# Mutating a minibinder against a Toprim domain-containing protein

The target is a Toprim domain-containing protein from Bacillota.

Target sequence: MRGSDKRYAFSLPANGDNTELHLFESAIDLLSYCTLAQLQGKDWRQVHLLSLAGIHGPAADKDESAIPVALLSYLNCYPQIQRLALHLDNDEPGRLAAAMIQQQLGQTYSTVNAPPARKDVNDDLMVYRKQREAASR

Starting binder: ESLTKEEVEERIEEVREYVKEIMKQVGESLSKLYKDGDDEEEAEEQLELSQEILDEYLERAEEKIRKLAKKR

Co-folded model of the target and the binder:
């Protein structure tokens, strides 16, 4: 019952003047992405990472036709950002939110829709670990 | 925006509770996917990285909040 969700959206700024922002539906997805990147030998500190939802569910924005406040606030704080990678959940609400972001921001930013293969990034991490385990022996 | 010392401490506590909730959910997610002790190394790695990231986030958030304290 706390009204602090929008002021404390979870984010990790990139090192230096990097221009790429990766968007996730939840903090768990963002953290799973970092783990996945590390396992793949990629440096997740080279990009901006932002969770659009609060800790639980879709509480960040109920109006699917509007750009989430957390995203607009972040872009205002980091005007060097030029590229957006969208990793929202692979379900109807996530696909609609991603499409809306691309439609409304795609004239200003280079946008790429990169949804997870399964429902969310955390599920993709779990599948990756199991596949890597099987492949290693 | 300018905050009293009490308001600074209250906001820091809110962020700490937020971080605790995120770590709780990470742990619950891992418990559902890793059931046999054989997966504990992967779970430990994800927990350790998540904790490191959240500690860095918390430090950054506390610094920002303390800068909102009333200046001399």
């Amino acid at each position: 019952m706390r009204g602090s969700d929008k002021r404390y959206a979870f984010s990790l700024p990139a090192n230096g003047d990097n221009t790429e922002l990766h968007l996730f539906e939840s903090a768990i997805d963002l953290l799973s992405y970092c783990t996945l990147a590390q396992l793949q030998g990629k440096d997740w500190r080279q990009v901006h990472l932002l969770s659009l939802a609060g800790i639980h569910g879709p509480a960040a924005d109920k109006d699917e036709s509007a750009i989430p406040v957390a995203l607009l606030s972040y872009l205002n704080c980091y005007p060097q950002i030029q590229r957006l990678a969208l990793h929202l959940d692979n379900d109807e609400p996530g696909r609609l939110a991603a499409a809306m972001i691309q439609q409304q921001l795609g004239q200003t930013y280079s946008t790429v829709n990169a949804p997870p293969a399964r429902k969310d990034v955390n599920d993709d991490l779990m599948v990756y670990r199991k596949q890597r385990e099987a492949a290693s022996r | 925006e300018s905050l009293t010392k009490e308001e600074v401490e209250e906001r820091i506590e809110e962020v700490r509770e937020y971080v605790k909730e995120i770590m709780k959910q990470v742990g619950e997610s891992l418990s559902k996917l890793y059931k046999d002790g054989d997966d504990e190394e992967e779970a430990e790695e994800q927990l350790e990285l998540s904790q490191e990231i959240l500690d860095e986030y918390l430090e950054r958030a506390e610094e920002k909040i303390r800068k909102l304290a009333k200046k001399r």

All structures and effects on binding described here are a prediction model's estimates, presumably reasonable but not measured.

## 1. L54E/E56F/R60H

With L54E/E56F/R60H, all on binder helix 2, the modelled interface deteriorates sharply, and the starting design remains the incumbent. In that design, L54 rests on target F10 and L31, E56 forms a salt bridge with target R45, and R60 meets target P13 and hydrogen-bonds to the S11 backbone. The mutant cannot be placed reliably. A carboxylate facing hydrophobic side chains is a plausible cause, but so is removing the polar links.

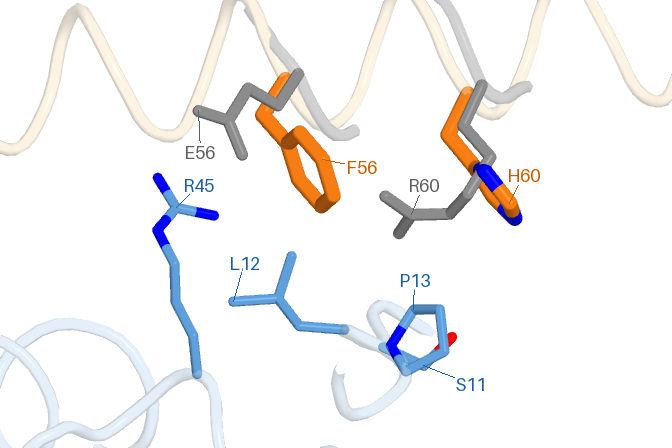
R60H and E56F on the incumbent's pose, with old side chains gray, new ones orange, and target S11, P13 and R45 blue. Throughout, dashed lines are the polar contacts of just the one model drawn; the text counts only contacts that most of the models share.

## 2. E14D/D39L/I65Y

E14D/D39L/I65Y leaves the modelled interface essentially unchanged, so the incumbent stays. On helix 1, D14 sits more firmly against target Y8, while helix 2 position 65 loses its faint contact with that ring. Leucine at loop position 39 removes a negative charge near target E133, with no net benefit in this combination.

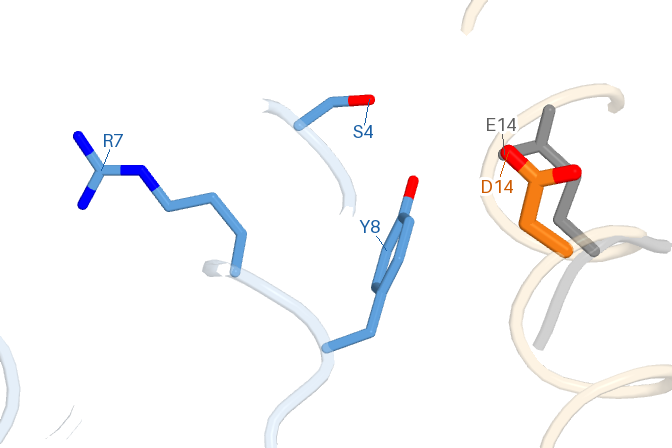
E14D beside target S4, R7 and Y8.

## 3. E14I/I53V/Y57L

The modelled interface deteriorates severely under E14I/I53V/Y57L, which is discarded. The incumbent's I53, on helix 2, nestles among target L12, L31, C34 and W44, while Y57 lies on target F10 and hydrogen-bonds to the Y8 backbone. No dependable pose emerges for the mutant. Since E14 only grazes the target, lost packing from the smaller residues at 53 and 57 seems the likelier explanation.

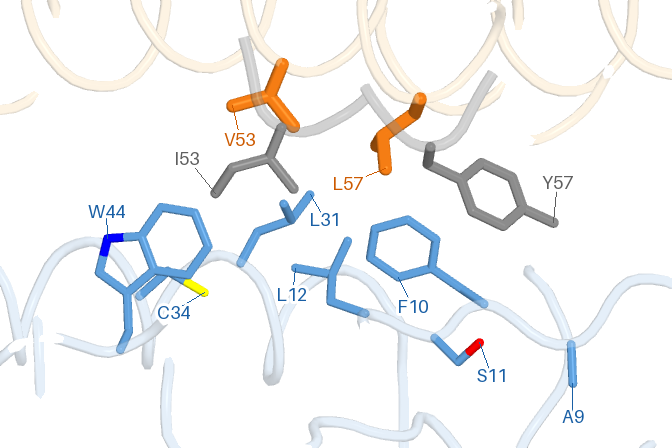
I53V and Y57L on the incumbent's pose, near target F10, L12, L31, C34 and W44.

## 4. L30I/Q46R

Given L30I/Q46R, the modelled interface deteriorates, and neither mutation is kept. Helix 1 position 30 loses a marginal contact with target M126. On helix 2, R46 leaves target T35 to lie against L125 and hydrogen-bond to S32 and N122. Meanwhile binder S29 loses its own bond to target N122, and binder R60 its bond to the S11 backbone. The long arginine may gain partners at other residues' expense.

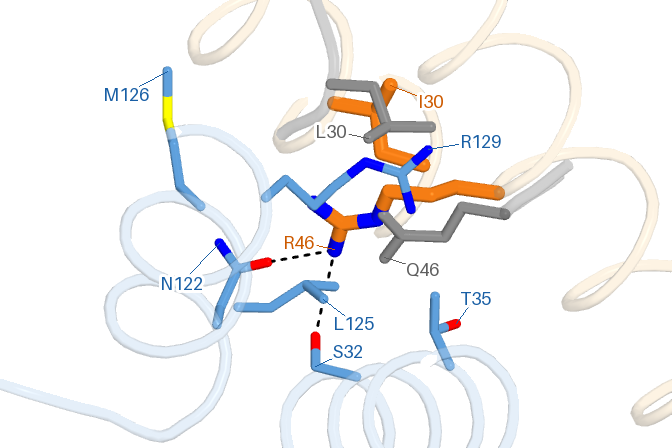
Q46R and L30I among target S32, T35, N122, L125 and M126.

## 5. Y18K/E42D/E45Q

The modelled interface holds about level with Y18K/E42D/E45Q, and the incumbent stands. K18, on helix 1, gives up the tyrosine's packing against target F10 and I55. On helix 2, D42 trades a backbone hydrogen bond with target R129 for a salt bridge, and Q45 brushes target Q38 and L39. The gains and losses may cancel.

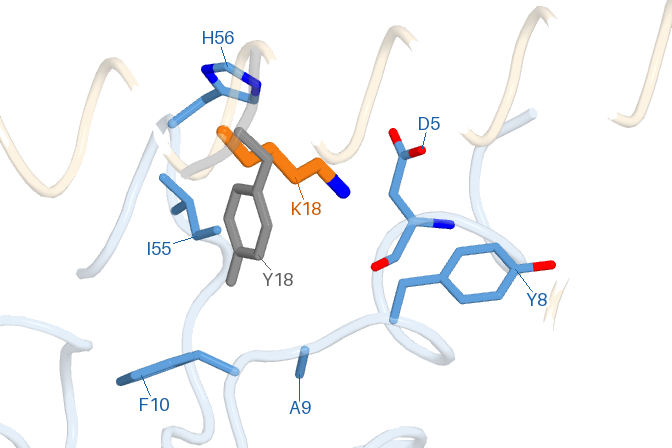
Y18K facing target F10 and I55.

## 6. Y18V/S29Y/L33W

Y18V/S29Y/L33W, all on helix 1, makes the modelled interface deteriorate greatly and is dropped. Beforehand, Y18 covers target F10 and I55, S29 hydrogen-bonds to target N122, and L33 leans on target M126. The mutant's placement is too uncertain to read contacts from. Mutant 5 tolerates losing Y18, so crowding by the two new aromatic residues is a reasonable suspicion.

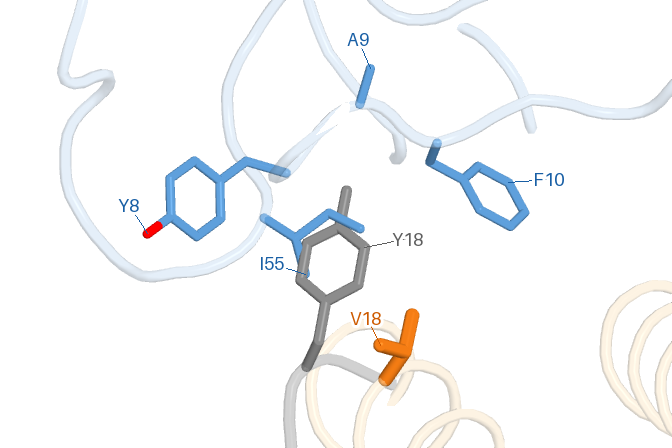
Y18V with target Y8, A9, F10 and I55.

## 7. R11H/Q46I

Under R11H/Q46I the modelled interface deteriorates, leaving the incumbent in place. H11, on helix 1, removes a positive charge near target R7 and only skims target M1. I46 keeps the contact with target T35 and adds R129. These changes look harmless and do not explain the result.

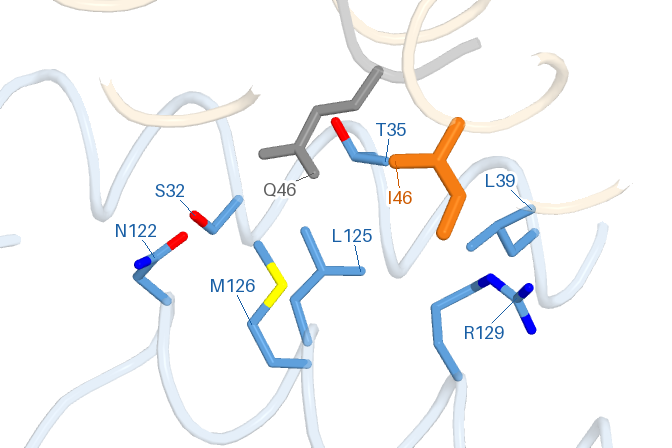
Q46I near target S32, T35 and R129.

## 8. Y57W/L68R

With Y57W/L68R the modelled interface improves, and this mutant becomes the incumbent. W57 stays on target F10 but lacks the tyrosine's hydrogen bond to the Y8 backbone. Late in helix 2, R68 forms a salt bridge with target D5, where leucine has no lasting partner. The broader ring, the charge pair or both could be responsible.

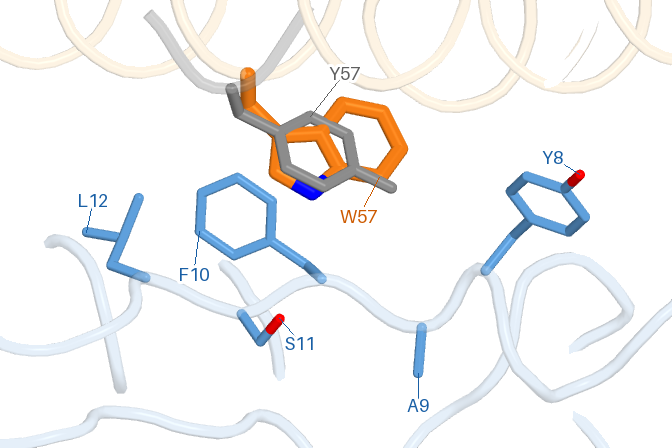
Y57W alongside the target stretch from Y8 to L12.

## 9. E1D/L54T

E1D/L54T improves the modelled interface, and both mutations carry forward. The binder's N-terminal residue has no stable contact in either form. T54 touches target F10 and L31 as leucine does, while binder I22 now reaches F10, binder S50 reaches L31, and binder E42 pairs with target R132. The smaller threonine may let the helices settle closer, without the charge that E54 brings in mutant 1.

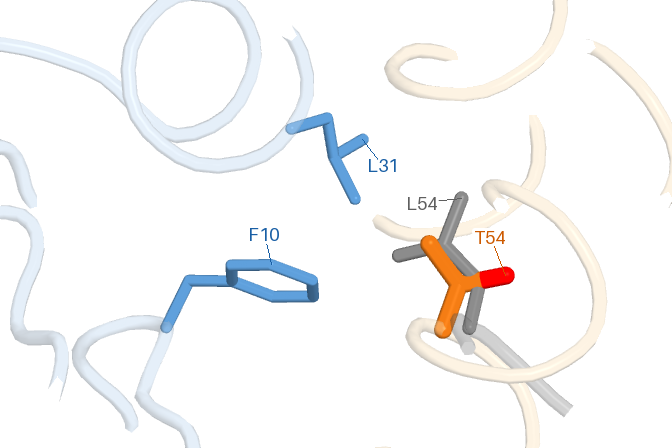
L54T against target F10 and L31.

## 10. Y34V/Q46V/I65L

Y34V/Q46V/I65L causes the modelled interface to deteriorate steeply and is rejected. Helix 1 position 34 has no persistent target contact before or after, and position 65 stays on target Y8. V46 still touches target T35 but cannot make the glutamine's hydrogen bond to R129. That loss may contribute, though the contacts hardly account for so large a decline.

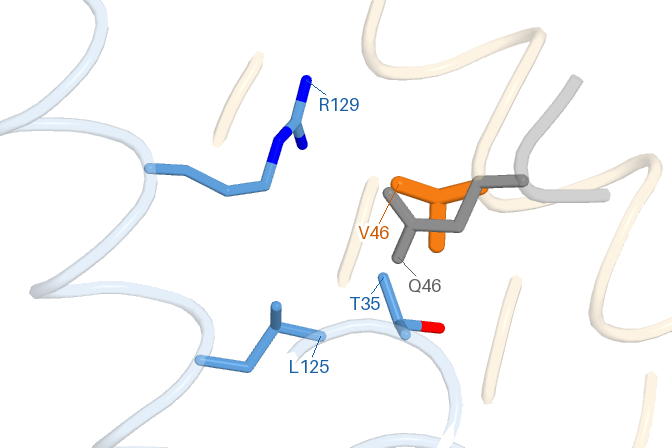
Q46V beside target T35, L125 and R129.

## 11. L33M/E42L/R68E

The modelled interface improves under L33M/E42L/R68E, making this the incumbent. M33 keeps target M126 and exchanges R129 and K130 for L125. L42 gives up salt bridges with target R129 and R132 and lies against L125 and R129, suggesting that nonpolar cover suits this patch. E68 loses a hydrogen bond to target Y8 but ends the like-charge approach to R7.

Hydrogen bonds also appear from binder R11, Y18 and Q46 to target Y8, the A53 backbone and S32, respectively. No single mutation can take the credit.

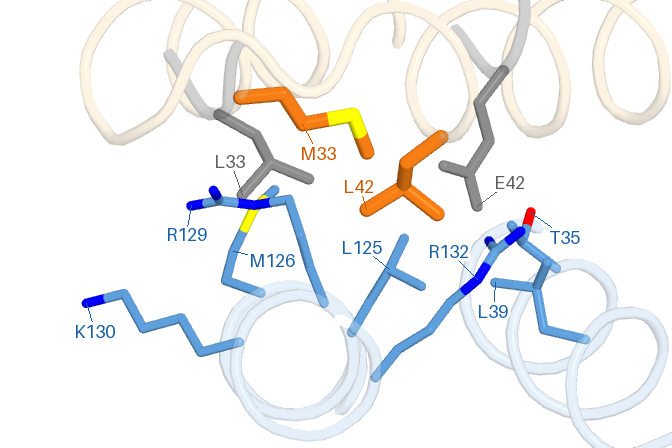
E42L and L33M around target L125, M126, R129 and R132.

## 12. R11N/I53L

After R11N/I53L the modelled interface is much the same, and the incumbent is retained. N11 touches target S4 in place of the arginine's packing and hydrogen bond with Y8. L53 loses target F10 but keeps L12, L31, C34 and W44, so this pocket appears to accept another aliphatic residue of equal size.

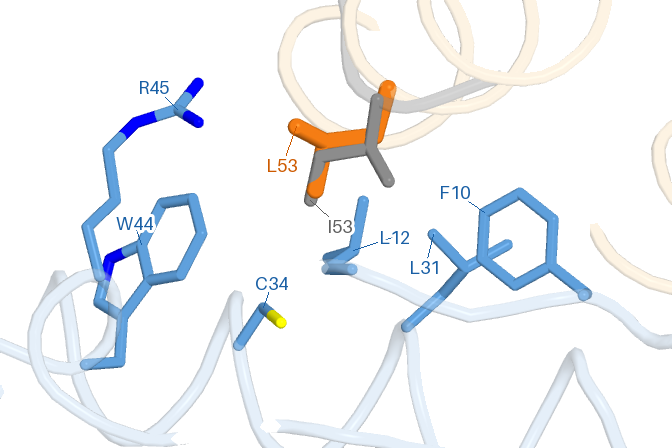
I53L amid target F10, L12, L31, C34 and W44.

## 13. M33I/S50M/E68R

The modelled interface deteriorates with M33I/S50M/E68R, which is set aside. I33 touches target R129 instead of L125 and M126. On helix 2, M50 adds target I28 to its L31 contact, and R68 hydrogen-bonds to target Y8. Binder R11 and Q46 lose their bonds to target Y8 and S32, respectively, so the additions seem not to repay what is displaced.

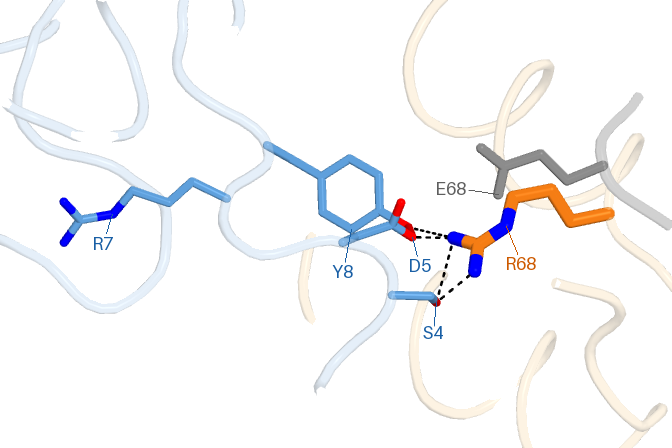
E68R near target D5, R7 and Y8.

## 14. M33I/L49F

When M33I/L49F is introduced, the modelled interface deteriorates, and the incumbent stays. F49, on helix 2, meets target T35, Q38 and W44 just as leucine does. I33 holds target M126 but misses L125, and binder Q46 slips off target T35. Both I33 mutants lose L125, hinting that methionine's reach matters, although neither isolates it.

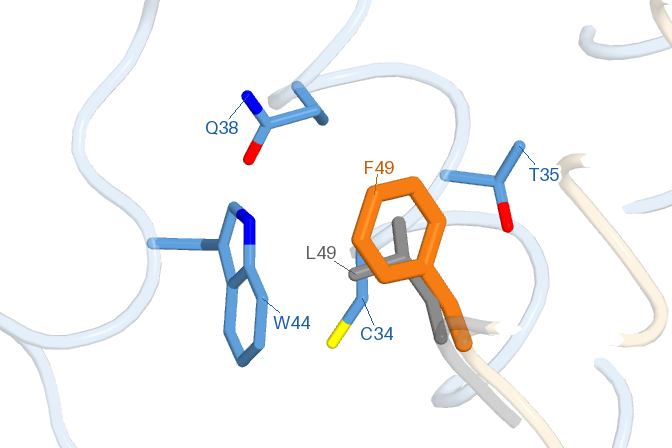
L49F beside target C34, T35, Q38 and W44.

## 15. V26A/W57Y/R60N

V26A/W57Y/R60N makes the modelled interface deteriorate and is not adopted. Helix 1 position 26 is marginal in either form. Y57 keeps target F10 and shifts the backbone hydrogen bond from A9 to Y8, but lacks tryptophan's spread across Y8 to S11. The short N60 loses the bond to the target's S11 backbone and scarcely reaches P13. Thinner coverage of this target loop is a likely cost.

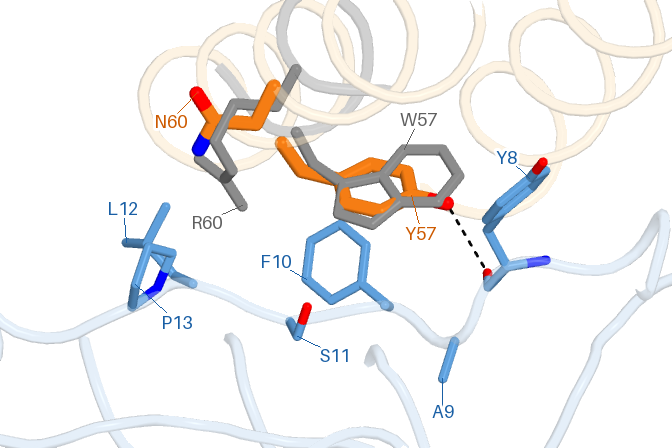
W57Y and R60N along target Y8 to P13.

## 16. Q46I/I53L/W57Y

With Q46I/I53L/W57Y, the modelled interface deteriorates drastically, and none of the mutations is kept. I46 abandons target T35 and the S32 hydrogen bond for L125. L53 loses target F10, and Y57 retains only that residue, with no backbone bond. Since mutant 12 tolerates L53, suspicion falls on the other two or on the combination. Every mutant so far that replaces Q46 fares worse, though always alongside other mutations.

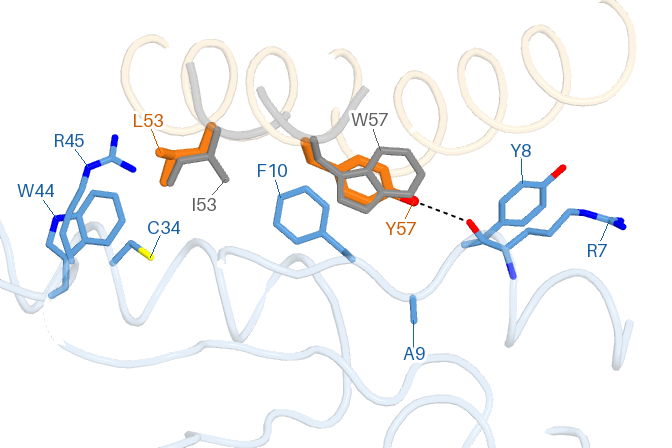
I53L and W57Y with target Y8, F10, C34 and W44.

## 17. S29Y/D36H

The modelled interface deteriorates under the helix 1 pair S29Y/D36H, so the incumbent remains. Y29 rests against target N122 without the serine's hydrogen bond, and H36 forfeits the salt bridge to target K130. Losing either polar link could explain the decline.

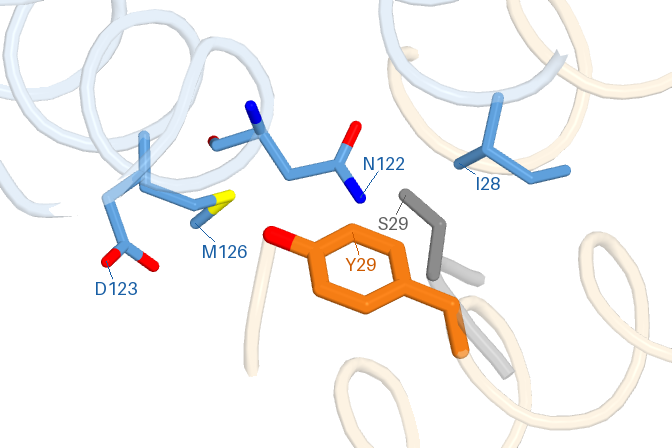
S29Y near target I28, N122, D123 and M126.

## 18. L49F/S50R/W57Y

L49F/S50R/W57Y leaves the modelled interface roughly where it is and does not displace the incumbent. F49 swaps target T35 for C34, while R50 keeps target L31 and hydrogen-bonds to T35. Y57 here covers target Y8, A9 and F10 and bonds to the Y8 backbone. These contacts may offset losing the links from binder Q46 to target S32 and from binder E52 to target R45.

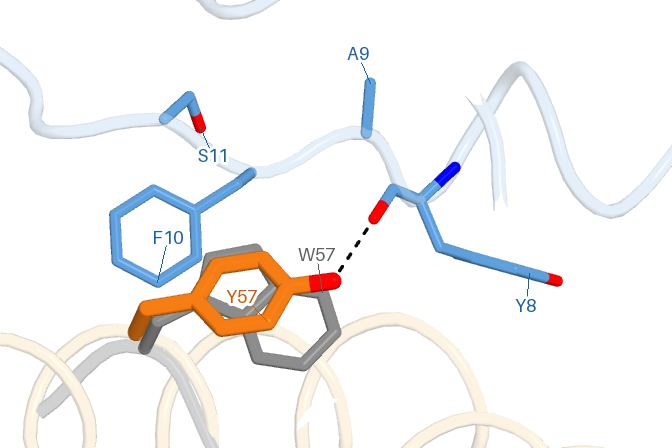
W57Y against target Y8, A9, F10 and S11.

## The resulting design

The best design is mutant 11, which differs from the start by E1D/L33M/E42L/L54T/Y57W/L68E. Its modelled interface is greatly improved and confidently predicted.

Final binder: DSLTKEEVEERIEEVREYVKEIMKQVGESLSKMYKDGDDEELAEEQLELSQEITDEWLERAEEKIRKEAKKR

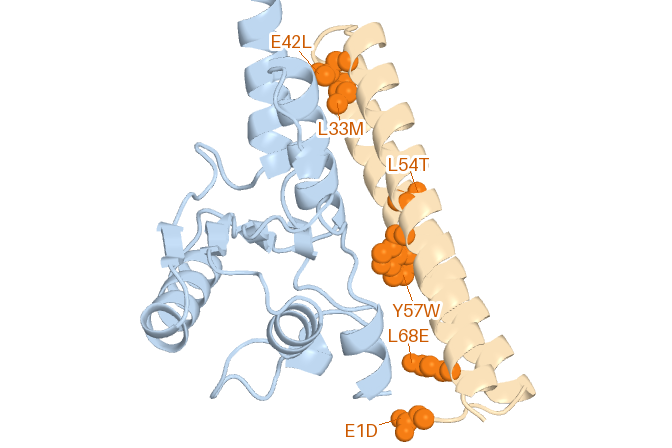
The final complex, with the target pale blue, the binder pale orange and side chains that differ from the start as orange spheres.

## What this target wants

The predictions favor a hydrophobic core on binder helix 2. Isoleucine or leucine at 53 fills the pocket of target L12, L31, C34 and W44, flanked by binder L49 and a compact, uncharged T54. An aromatic at 57 covers target F10, with tryptophan spreading furthest and tyrosine sufficient in some settings. Binder R60 reaches the neighboring loop backbone.

Near target L125 and M126, the favored design uses flexible M33 and nonpolar L42. Polar links surround these patches: binder S29 to target N122, Q46 to target S32, D36 to target K130, and E52 and E56 to target R45.

Because the mutations come in groups, the cautions are inferences. The predictions disfavor combinations that put a negative charge at 54, shrink 53 and 57 together, shorten R60, replace Q46, or place a bulky ring at 29 or isoleucine at 33.